Substitutions in a minibinder against SsgA

The target is the sporulation and cell division protein SsgA from Frankiaceae.

Target sequence: MTRAEAIISVSFDARLLDEGGKFPAELSYRSTDPFAVVIRFDVGNGAWVEWVFARELLEDGLRRPAGIADVRVAPITHAGETVVELSLSSPGGHARIGLPRWAVRTFLRRAAAAVPSGGESRHIDWDLELAPLTEGGPLTGDGPSIAG

Starting binder sequence: PSLLSVAQEVGREFEPLEGADVRFSDAPGRVEGVLTRPDDRVELVLEFEDYAGATDEEALKREVRDKIRYQVDEAR

Predicted complex (target, then binder):
Amino acid sequence: MTRAEAIISVSFDARLLDEGGKFPAELSYRSTDPFAVVIRFDVGNGAWVEWVFARELLEDGLRRPAGIADVRVAPITHAGETVVELSLSSPGGHARIGLPRWAVRTFLRRAAAAVPSGGESRHIDWDLELAPLTEGGPLTGDGPSIAG
Amino acid sequence: PSLLSVAQEVGREFEPLEGADVRFSDAPGRVEGVLTRPDDRVELVLEFEDYAGATDEEALKREVRDKIRYQVDEAR
């Protein structure tokens, strides 16, 4: 029997730290994918970009620099603001994005209320998560999947 | 500038936009407020920790405005 899904989202204005300017962004979390968070960015002309990464990475990155390679999160001071820096890398480029601390803290508080830290496995549909492992697939449903 | 004074200033921007009265007061660790419309009210909270280290007043106002907008939109 599947538990009811909780969906948490927080919308805010993010900033490009190197280029300047602000743009709409959204953090989202689904209890049925409890180890992952999704961030979406409005990149103009009706286009959105999506990144998926570990909830723990965002939690750790709120307090101290965390992550490696493709996704890094750190608390910084930029131009007189205290922000959460999200550094994203892909073959197409690299971006340093400032997220408001209130938005990240609000999001993580709501996610923890829906799925407490240490209780994440109770929300996973194990039948779906085991199929890729038995087939030798490159991806599983256990935690973040980030194309590098 | 204090978080309370910034909240009060930004709150005045919301009054005509929402057709509301906006009031703020200090509380332990935060600034609390209420946006009151004819048929409902929206509780507002700004936690000091979210703005620790801010040194630029206009940046602080932007952050506070965005938080208040979020809280008002969430209540709809």
């Amino acid at each position: 029997m599947t538990r009811a899904e909780a969906i948490i989202s927080v919308s805010f204005d993010a900033r490009l730290l190197d280029e300047g300017g602000k743009f709409p962004a959204e953090l989202s979390y689904r209890s049925t994918d409890p180890f992952a968070v999704v961030i979406r960015f409005d990149v103009g002309n009706g286009a959105w970009v999506e990144w998926v990464f570990a909830r723990e990475l965002l939690e750790d990155g709120l307090r101290r620099p965390a992550g490696i390679a493709d996704v890094r999160v750190a608390p910084i001071t930029h131009a007189g603001e205290t922000v959460v820096e999200l550094s994203l890398s892909s073959p197409g480029g690299h971006a340093r994005i400032g997220l408001p601390r209130w938005a990240v803290r609000t999001f993580l508080r709501r996610a923890a209320a829906a799925v407490p830290s240490g209780g994440e496995s109770r929300h996973i549909d194990w039948d779906l998560e085991l199929a890729p492992l038995t087939e030798g697939g490159p991806l599983t449903g256990d935690g973040p999947s980030i194309a590098g | 500038p204090s978080l309370l004074s910034v909240a009060q200033e930004v709150g005045r921007e919301f009054e005509p936009l929402e057709g509301a009265d906006v009031r703020f007061s200090d509380a332990p660790g935060r600034v609390e407020g209420v946006l009151t419309r004819p048929d409902d009210r929206v509780e507002l909270v700004l936690e000091f920790e979210d703005y620790a280290g801010a040194t630029d007043e206009e940046a602080l106002k932007r952050e506070v405005r965005d938080k208040i907008r979020y809280q008002v939109d969430e209540a709809r």

All structures and binding effects here are computed rather than measured, and the predictions may be mistaken.

Q: In round 1, would the A54->I + K67->N variant outcompete the starting binder for the target?

A: Yes, it is predicted to win by a wide margin. In the binder's loop, A54 only grazes target G80 and T82, whereas the larger I54 rests against target E81. On binder helix 2, N67 keeps the lysine's contact with target W102 without its positive charge. Binder Y51 and E63 also settle against W102, and binder D50 gains a salt bridge to target R109. Neither substitution can take sole credit, and both carry forward in the best design so far, the incumbent.

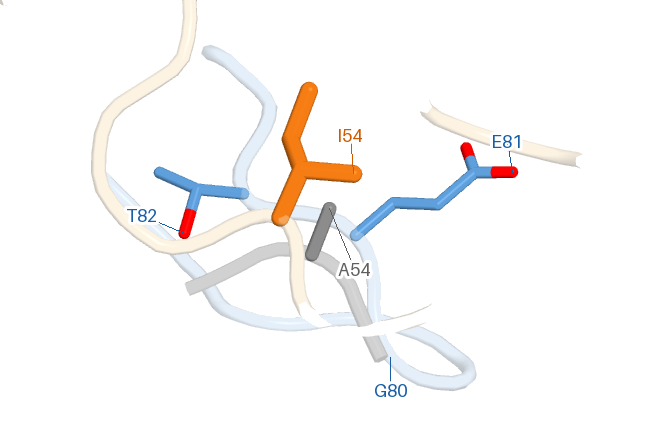
A54->I beside target G80, E81 and T82, with the old side chain in gray, the new one in orange and target residues in blue. Only one of the repeated predictions is pictured each time, with dashes for its possible hydrogen bonds; only those that persist from model to model count as bonds in the text.

Q: In round 2, does A52->E raise, lower or preserve binding?

A: It preserves predicted binding, and the incumbent stays. Binder A52, in the loop, hardly reaches target T82 and R101, while glutamate forms a salt bridge with R101. The attraction may only just repay the cost of drawing two charged groups away from water.

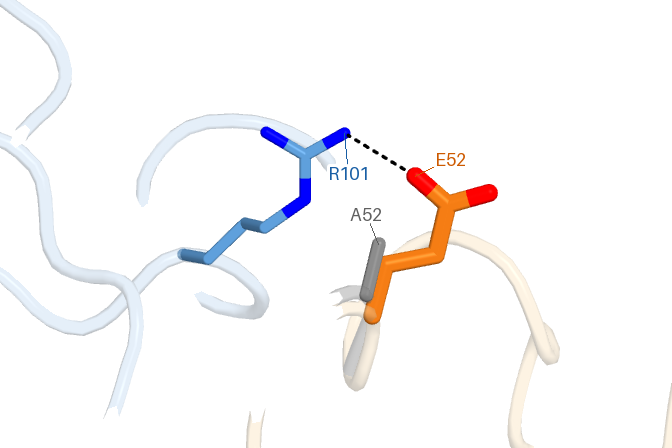
A52->E beside target R101.

Q: I'm deciding whether to order the round 3 variant, D66->P. Does it bind better or worse than the incumbent?

A: Far worse, by prediction, so it is set aside. Binder D66 leans on target W102, although it also lies near the like-charged target D13. Proline keeps little of the W102 contact, and the backbone hydrogen bond between binder T55 and target G80 disappears. Proline lacks the amide hydrogen a helix relies on, so it probably distorts helix 2.

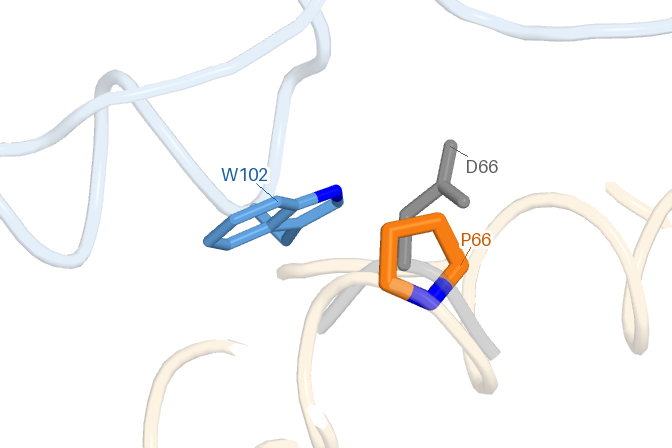
D66->P beside target W102.

Q: Would the round 4 variant, I54->N, outcompete the incumbent?

A: Plausibly not; they look evenly matched in the model, and I54 stays. Asparagine still lies against target E81 and adds a hydrogen bond to the backbone of target T82, while binder D56 gains a backbone hydrogen bond with target G80. These additions bring no clear benefit, but this loop position evidently accepts a polar side chain.

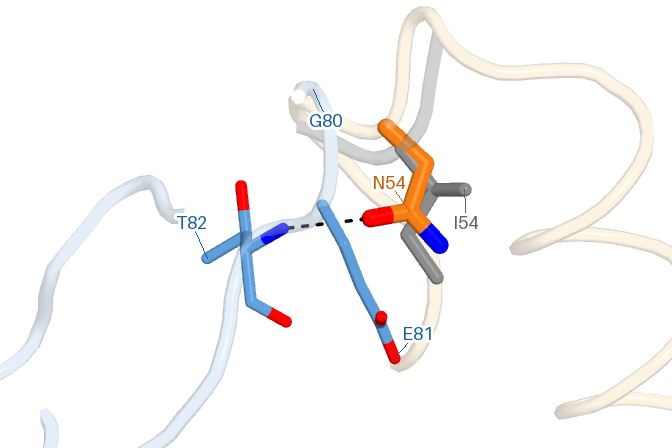
I54->N beside target G80, E81 and T82.

Q: For round 5, indicate whether E63->M + N67->Y raises, lowers or preserves binding.

A: It lowers predicted binding sharply, and both substitutions are dropped. In the incumbent, both helix 2 residues touch target W102, and E63 also hydrogen-bonds to it. The variant cannot be placed reliably on the target, so its contacts are unknown. Crowding around the tryptophan is one possible cause, though either substitution could be responsible.

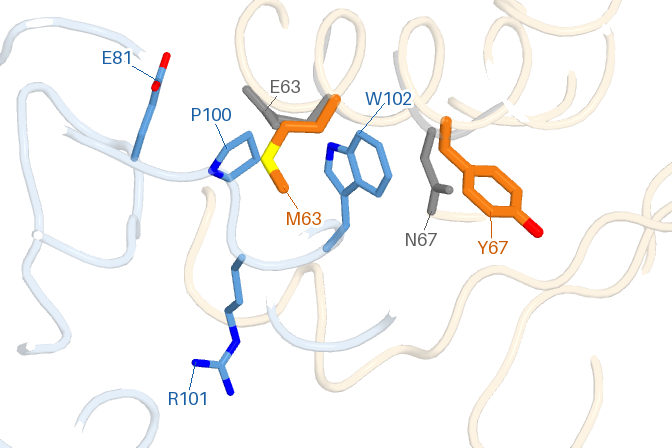
E63->M + N67->Y laid onto the incumbent's pose, with target E81, P100, R101 and W102.

Q: Round 6 offers Y51->F. If I order it, should I expect better or worse binding?

A: Better; predicted binding improves, and F51 joins the incumbent. Both rings reach from the binder's loop to target W102, so the contacts alone do not explain the gain. Phenylalanine lacks only the hydroxyl, and may spare the interface the cost of partly burying a polar group.

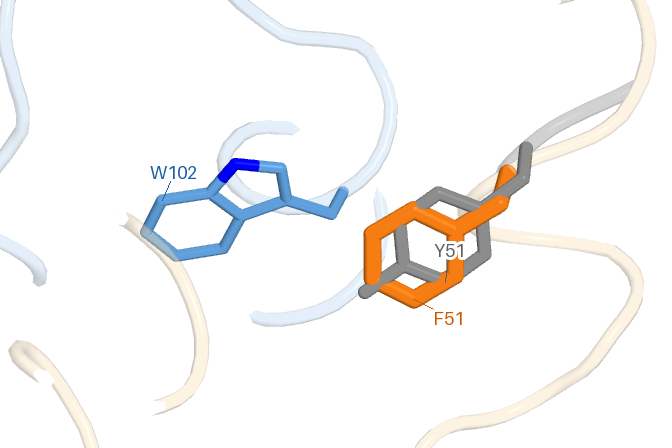
Y51->F beside target W102.

Q: In round 7, would E74->S beat the incumbent for the target?

A: Plausibly not; the two are predicted to be level, and E74 stays. In this model binder E74, on helix 2, only brushes target R110, and serine makes no lasting target contact. The contact between binder I54 and target E81 also goes, at no evident cost.

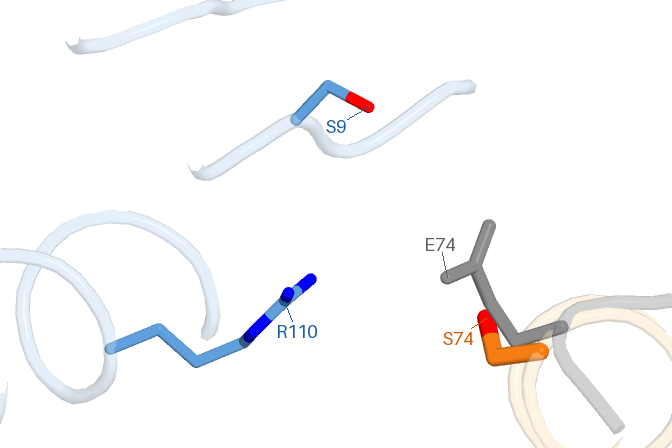
E74->S with target S9 and R110.

Q: Does R62->Y, in round 8, raise, lower or preserve binding?

A: It is predicted to preserve it, leaving the incumbent unchanged. Binder R62, on helix 2, forms a salt bridge with target E81 but sits near the positive target R15. Tyrosine instead hydrogen-bonds to target D13 and lies against it and target K22, while binder D66 gains contacts with target F12 and D13. One set of interactions seems to replace another of similar worth.

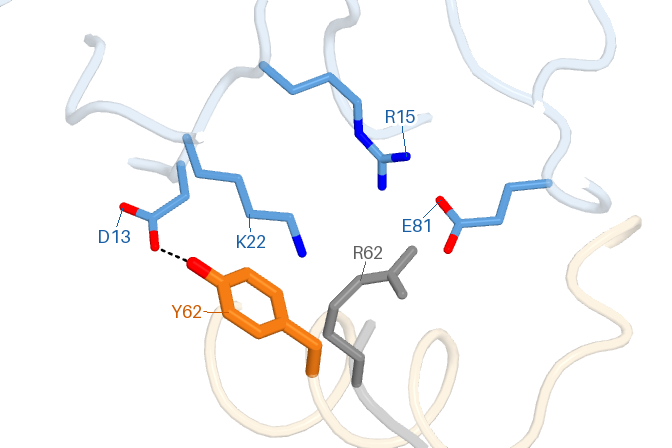
R62->Y among target D13, R15, K22 and E81.

Q: Suppose I order R62->Q from round 9. Does it bind better or worse than the incumbent?

A: Neither; modelled binding is about the same, so R62 remains. Glutamine makes only glancing contact with target K22. Removing the charge gives up both the attraction to target E81 and the repulsion from target R15, which may roughly cancel.

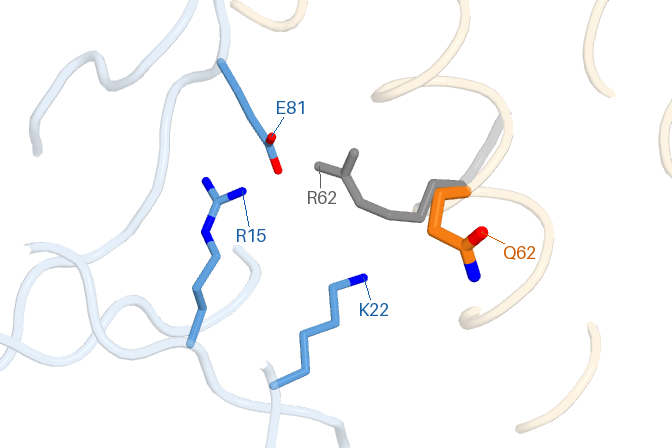
R62->Q among target R15, K22 and E81.

Q: Would I54->A + N67->E, the round 10 variant, outcompete the incumbent?

A: No, it is predicted to lose heavily and is discarded. The incumbent sets I54 against target E81 and N67 against target W102, while the variant has no dependable bound arrangement. Alanine offers less packing surface, and glutamate adds negative charge beside binder E63 and D66. Either could hurt, and this round cannot separate them.

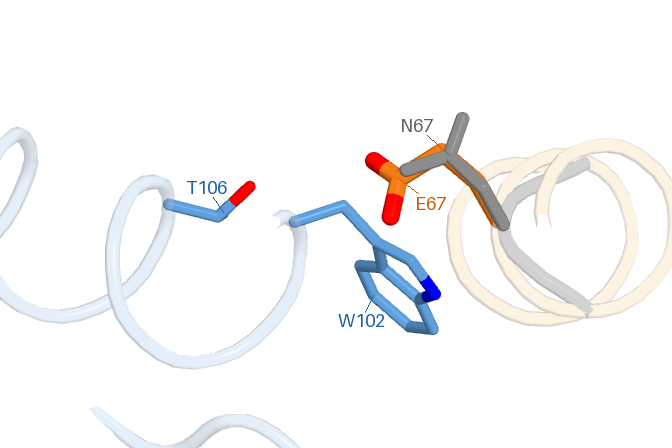
N67->E laid onto the incumbent's pose, with target W102 and T106.

Q: For round 11, indicate whether E63->N raises, lowers or preserves binding.

A: It raises predicted binding, and N63 is carried forward. Binder E63 hydrogen-bonds to target W102 but holds a negative charge near target E81. Asparagine stays against W102 and hydrogen-bonds to E81 instead, while binder D56 comes to rest on target G80. The likely benefit is that a neutral amide can donate a hydrogen bond to the very carboxylate that glutamate repels.

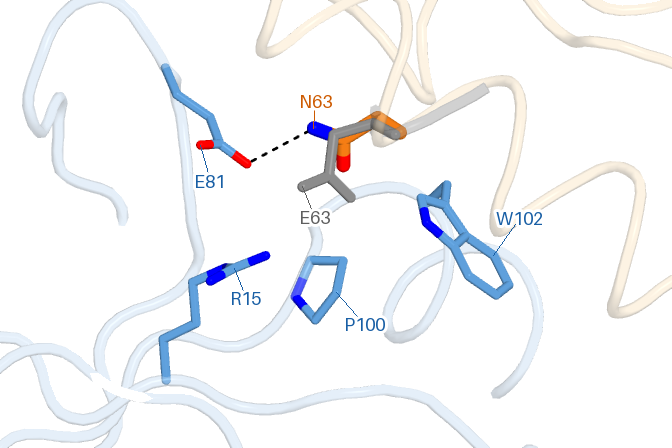
E63->N among target R15, E81, P100 and W102.

Q: I'm considering D50->E from round 12. Is it a better or worse binder than the incumbent?

A: Worse; predicted binding drops, and D50 stays. This binder loop residue forms salt bridges with target R105 and R109, plus a backbone hydrogen bond with target W102. Glutamate still touches W102 and R105, but of those bonds it keeps only the R109 bridge. Binder G53 also loses its backbone pairing with target T82, although binder A52 gains a hydrogen bond to that residue. With charge unchanged, the extra methylene probably shifts the loop.

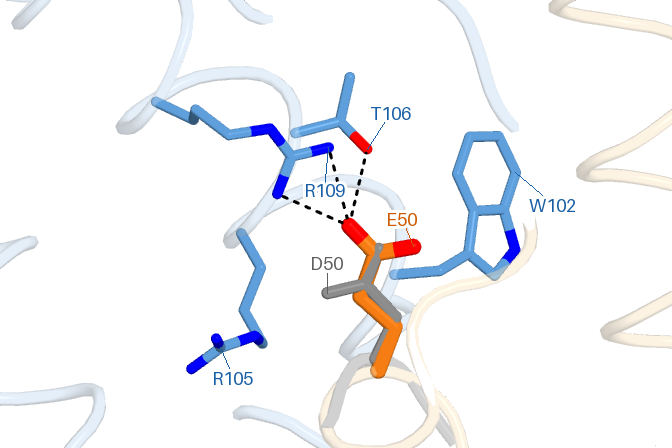
D50->E beside target W102, R105, T106 and R109.

Q: In round 13, would D50->I + E74->Y outcompete the incumbent?

A: No, it is expected to fall far behind, and neither substitution is kept. No trustworthy complex emerges, but neither new side chain could form the salt bridges that link binder D50 to target R105 and R109, or binder E74 to target R110 in the current incumbent. Rounds 7 and 12 make position 50 the likelier culprit, although tyrosine at 74 is untested alone.

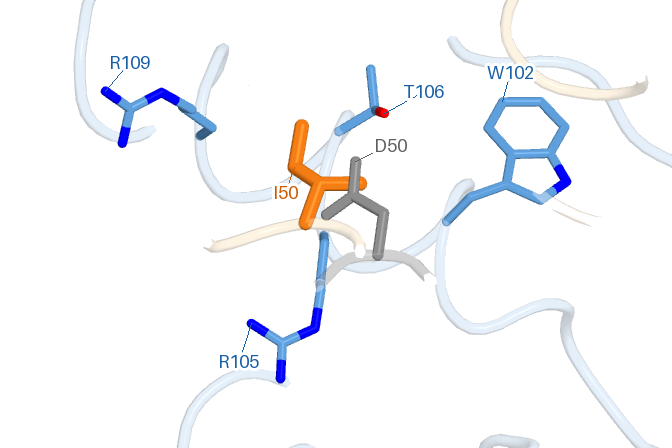
D50->I beside target W102, R105, T106 and R109.

Q: Does round 14's A52->E + E74->A raise, lower or preserve binding?

A: It preserves computed binding, so the incumbent holds. Binder E52 again pairs with target R101, while A74 gives up the bridge to target R110. Binder E49 switches its salt bridge from R101 to target R105, so R101 has merely changed partners, which may be why the new acid brings no evident gain.

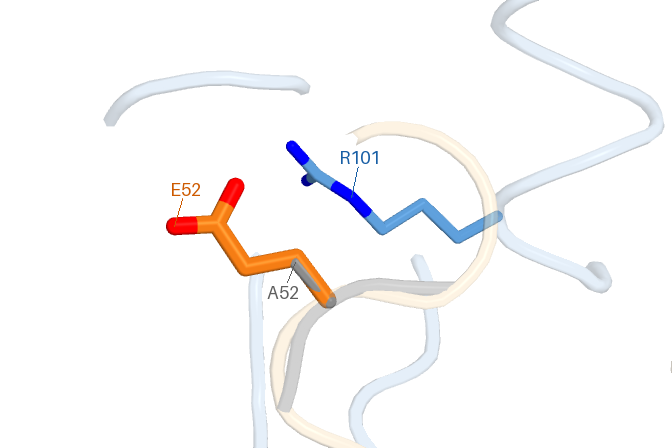
A52->E next to target R101.

Q: If I order E47->D + N67->G from round 15, do I get better or worse binding?

A: Neither; the prediction is about the same, and the pair is not adopted. On binder strand 3, either acid at 47 only skims target R109. Glycine at 67 gives up most of the asparagine's contact with target W102, which suggests that this particular contact is dispensable.

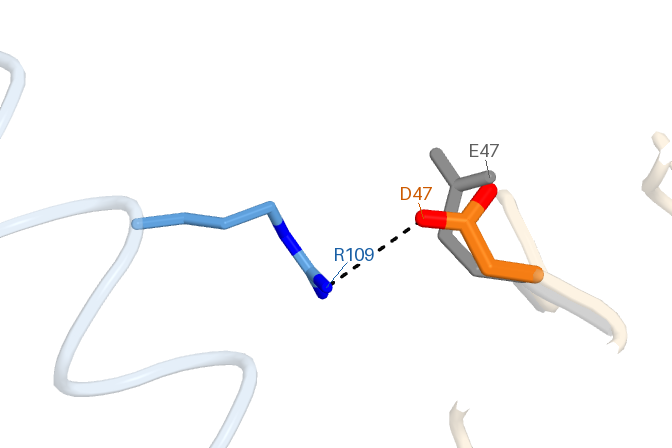
E47->D near target R109.

Q: In round 16, would E74->A alone outcompete the incumbent?

A: Plausibly not; they are predicted to be evenly matched, and E74 stays. Alanine loses the salt bridge to target R110, and binder E49 no longer rests against target R105. As in round 14, the R110 bridge appears to contribute little.

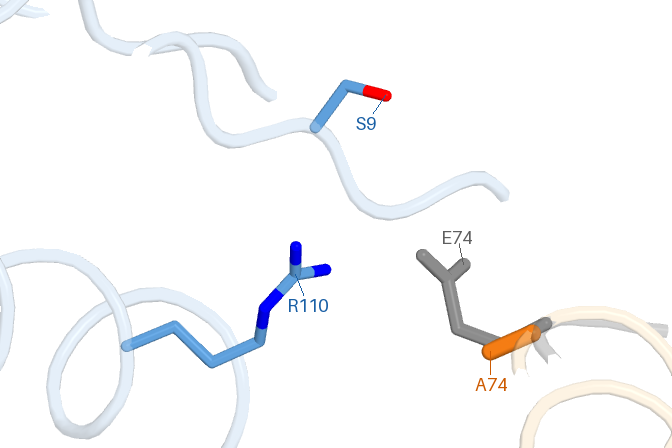
E74->A with target S9 and R110.

The best design overall is the round 11 variant, which carries Y51->F + A54->I + E63->N + K67->N and is predicted to bind far better than the start.

Final binder sequence: PSLLSVAQEVGREFEPLEGADVRFSDAPGRVEGVLTRPDDRVELVLEFEDFAGITDEEALKRNVRDNIRYQVDEAR

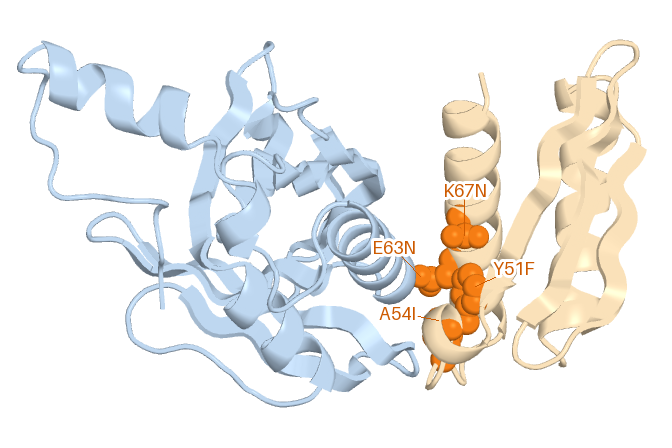
The final complex, with the target in pale blue, the binder in pale orange and side chains that differ from the start as orange spheres.

The predictions favor a binder that surrounds target W102, here with F51 from the loop and N63, D66, N67 and Y70 from helix 2. Phenylalanine is preferred to tyrosine at 51, and asparagine to glutamate at 63, next to target E81. Binder Y70 also contacts target V10, T106 and R110, though no round tests it. At 67, asparagine and glycine appear in designs that fare well, and lysine, glutamate and tyrosine in poorer ones, but a second substitution clouds each comparison.

In the binder's loop, the predictions favor aspartate at 50, where it bridges target R105 and R109 and even glutamate falls short. Binder G53, T55 and D56 hold target T82 and G80 through backbone hydrogen bonds, and either isoleucine or asparagine at 54 can lie against target E81. Binder positions 47, 52, 62 and 74 accept some changes with no predicted gain, even where a salt bridge is added. The changes to avoid are proline at 66, a longer side chain or probably a hydrophobic one at 50, an acid at 63, methionine at 63 together with tyrosine at 67, and alanine at 54 together with a charged residue at 67.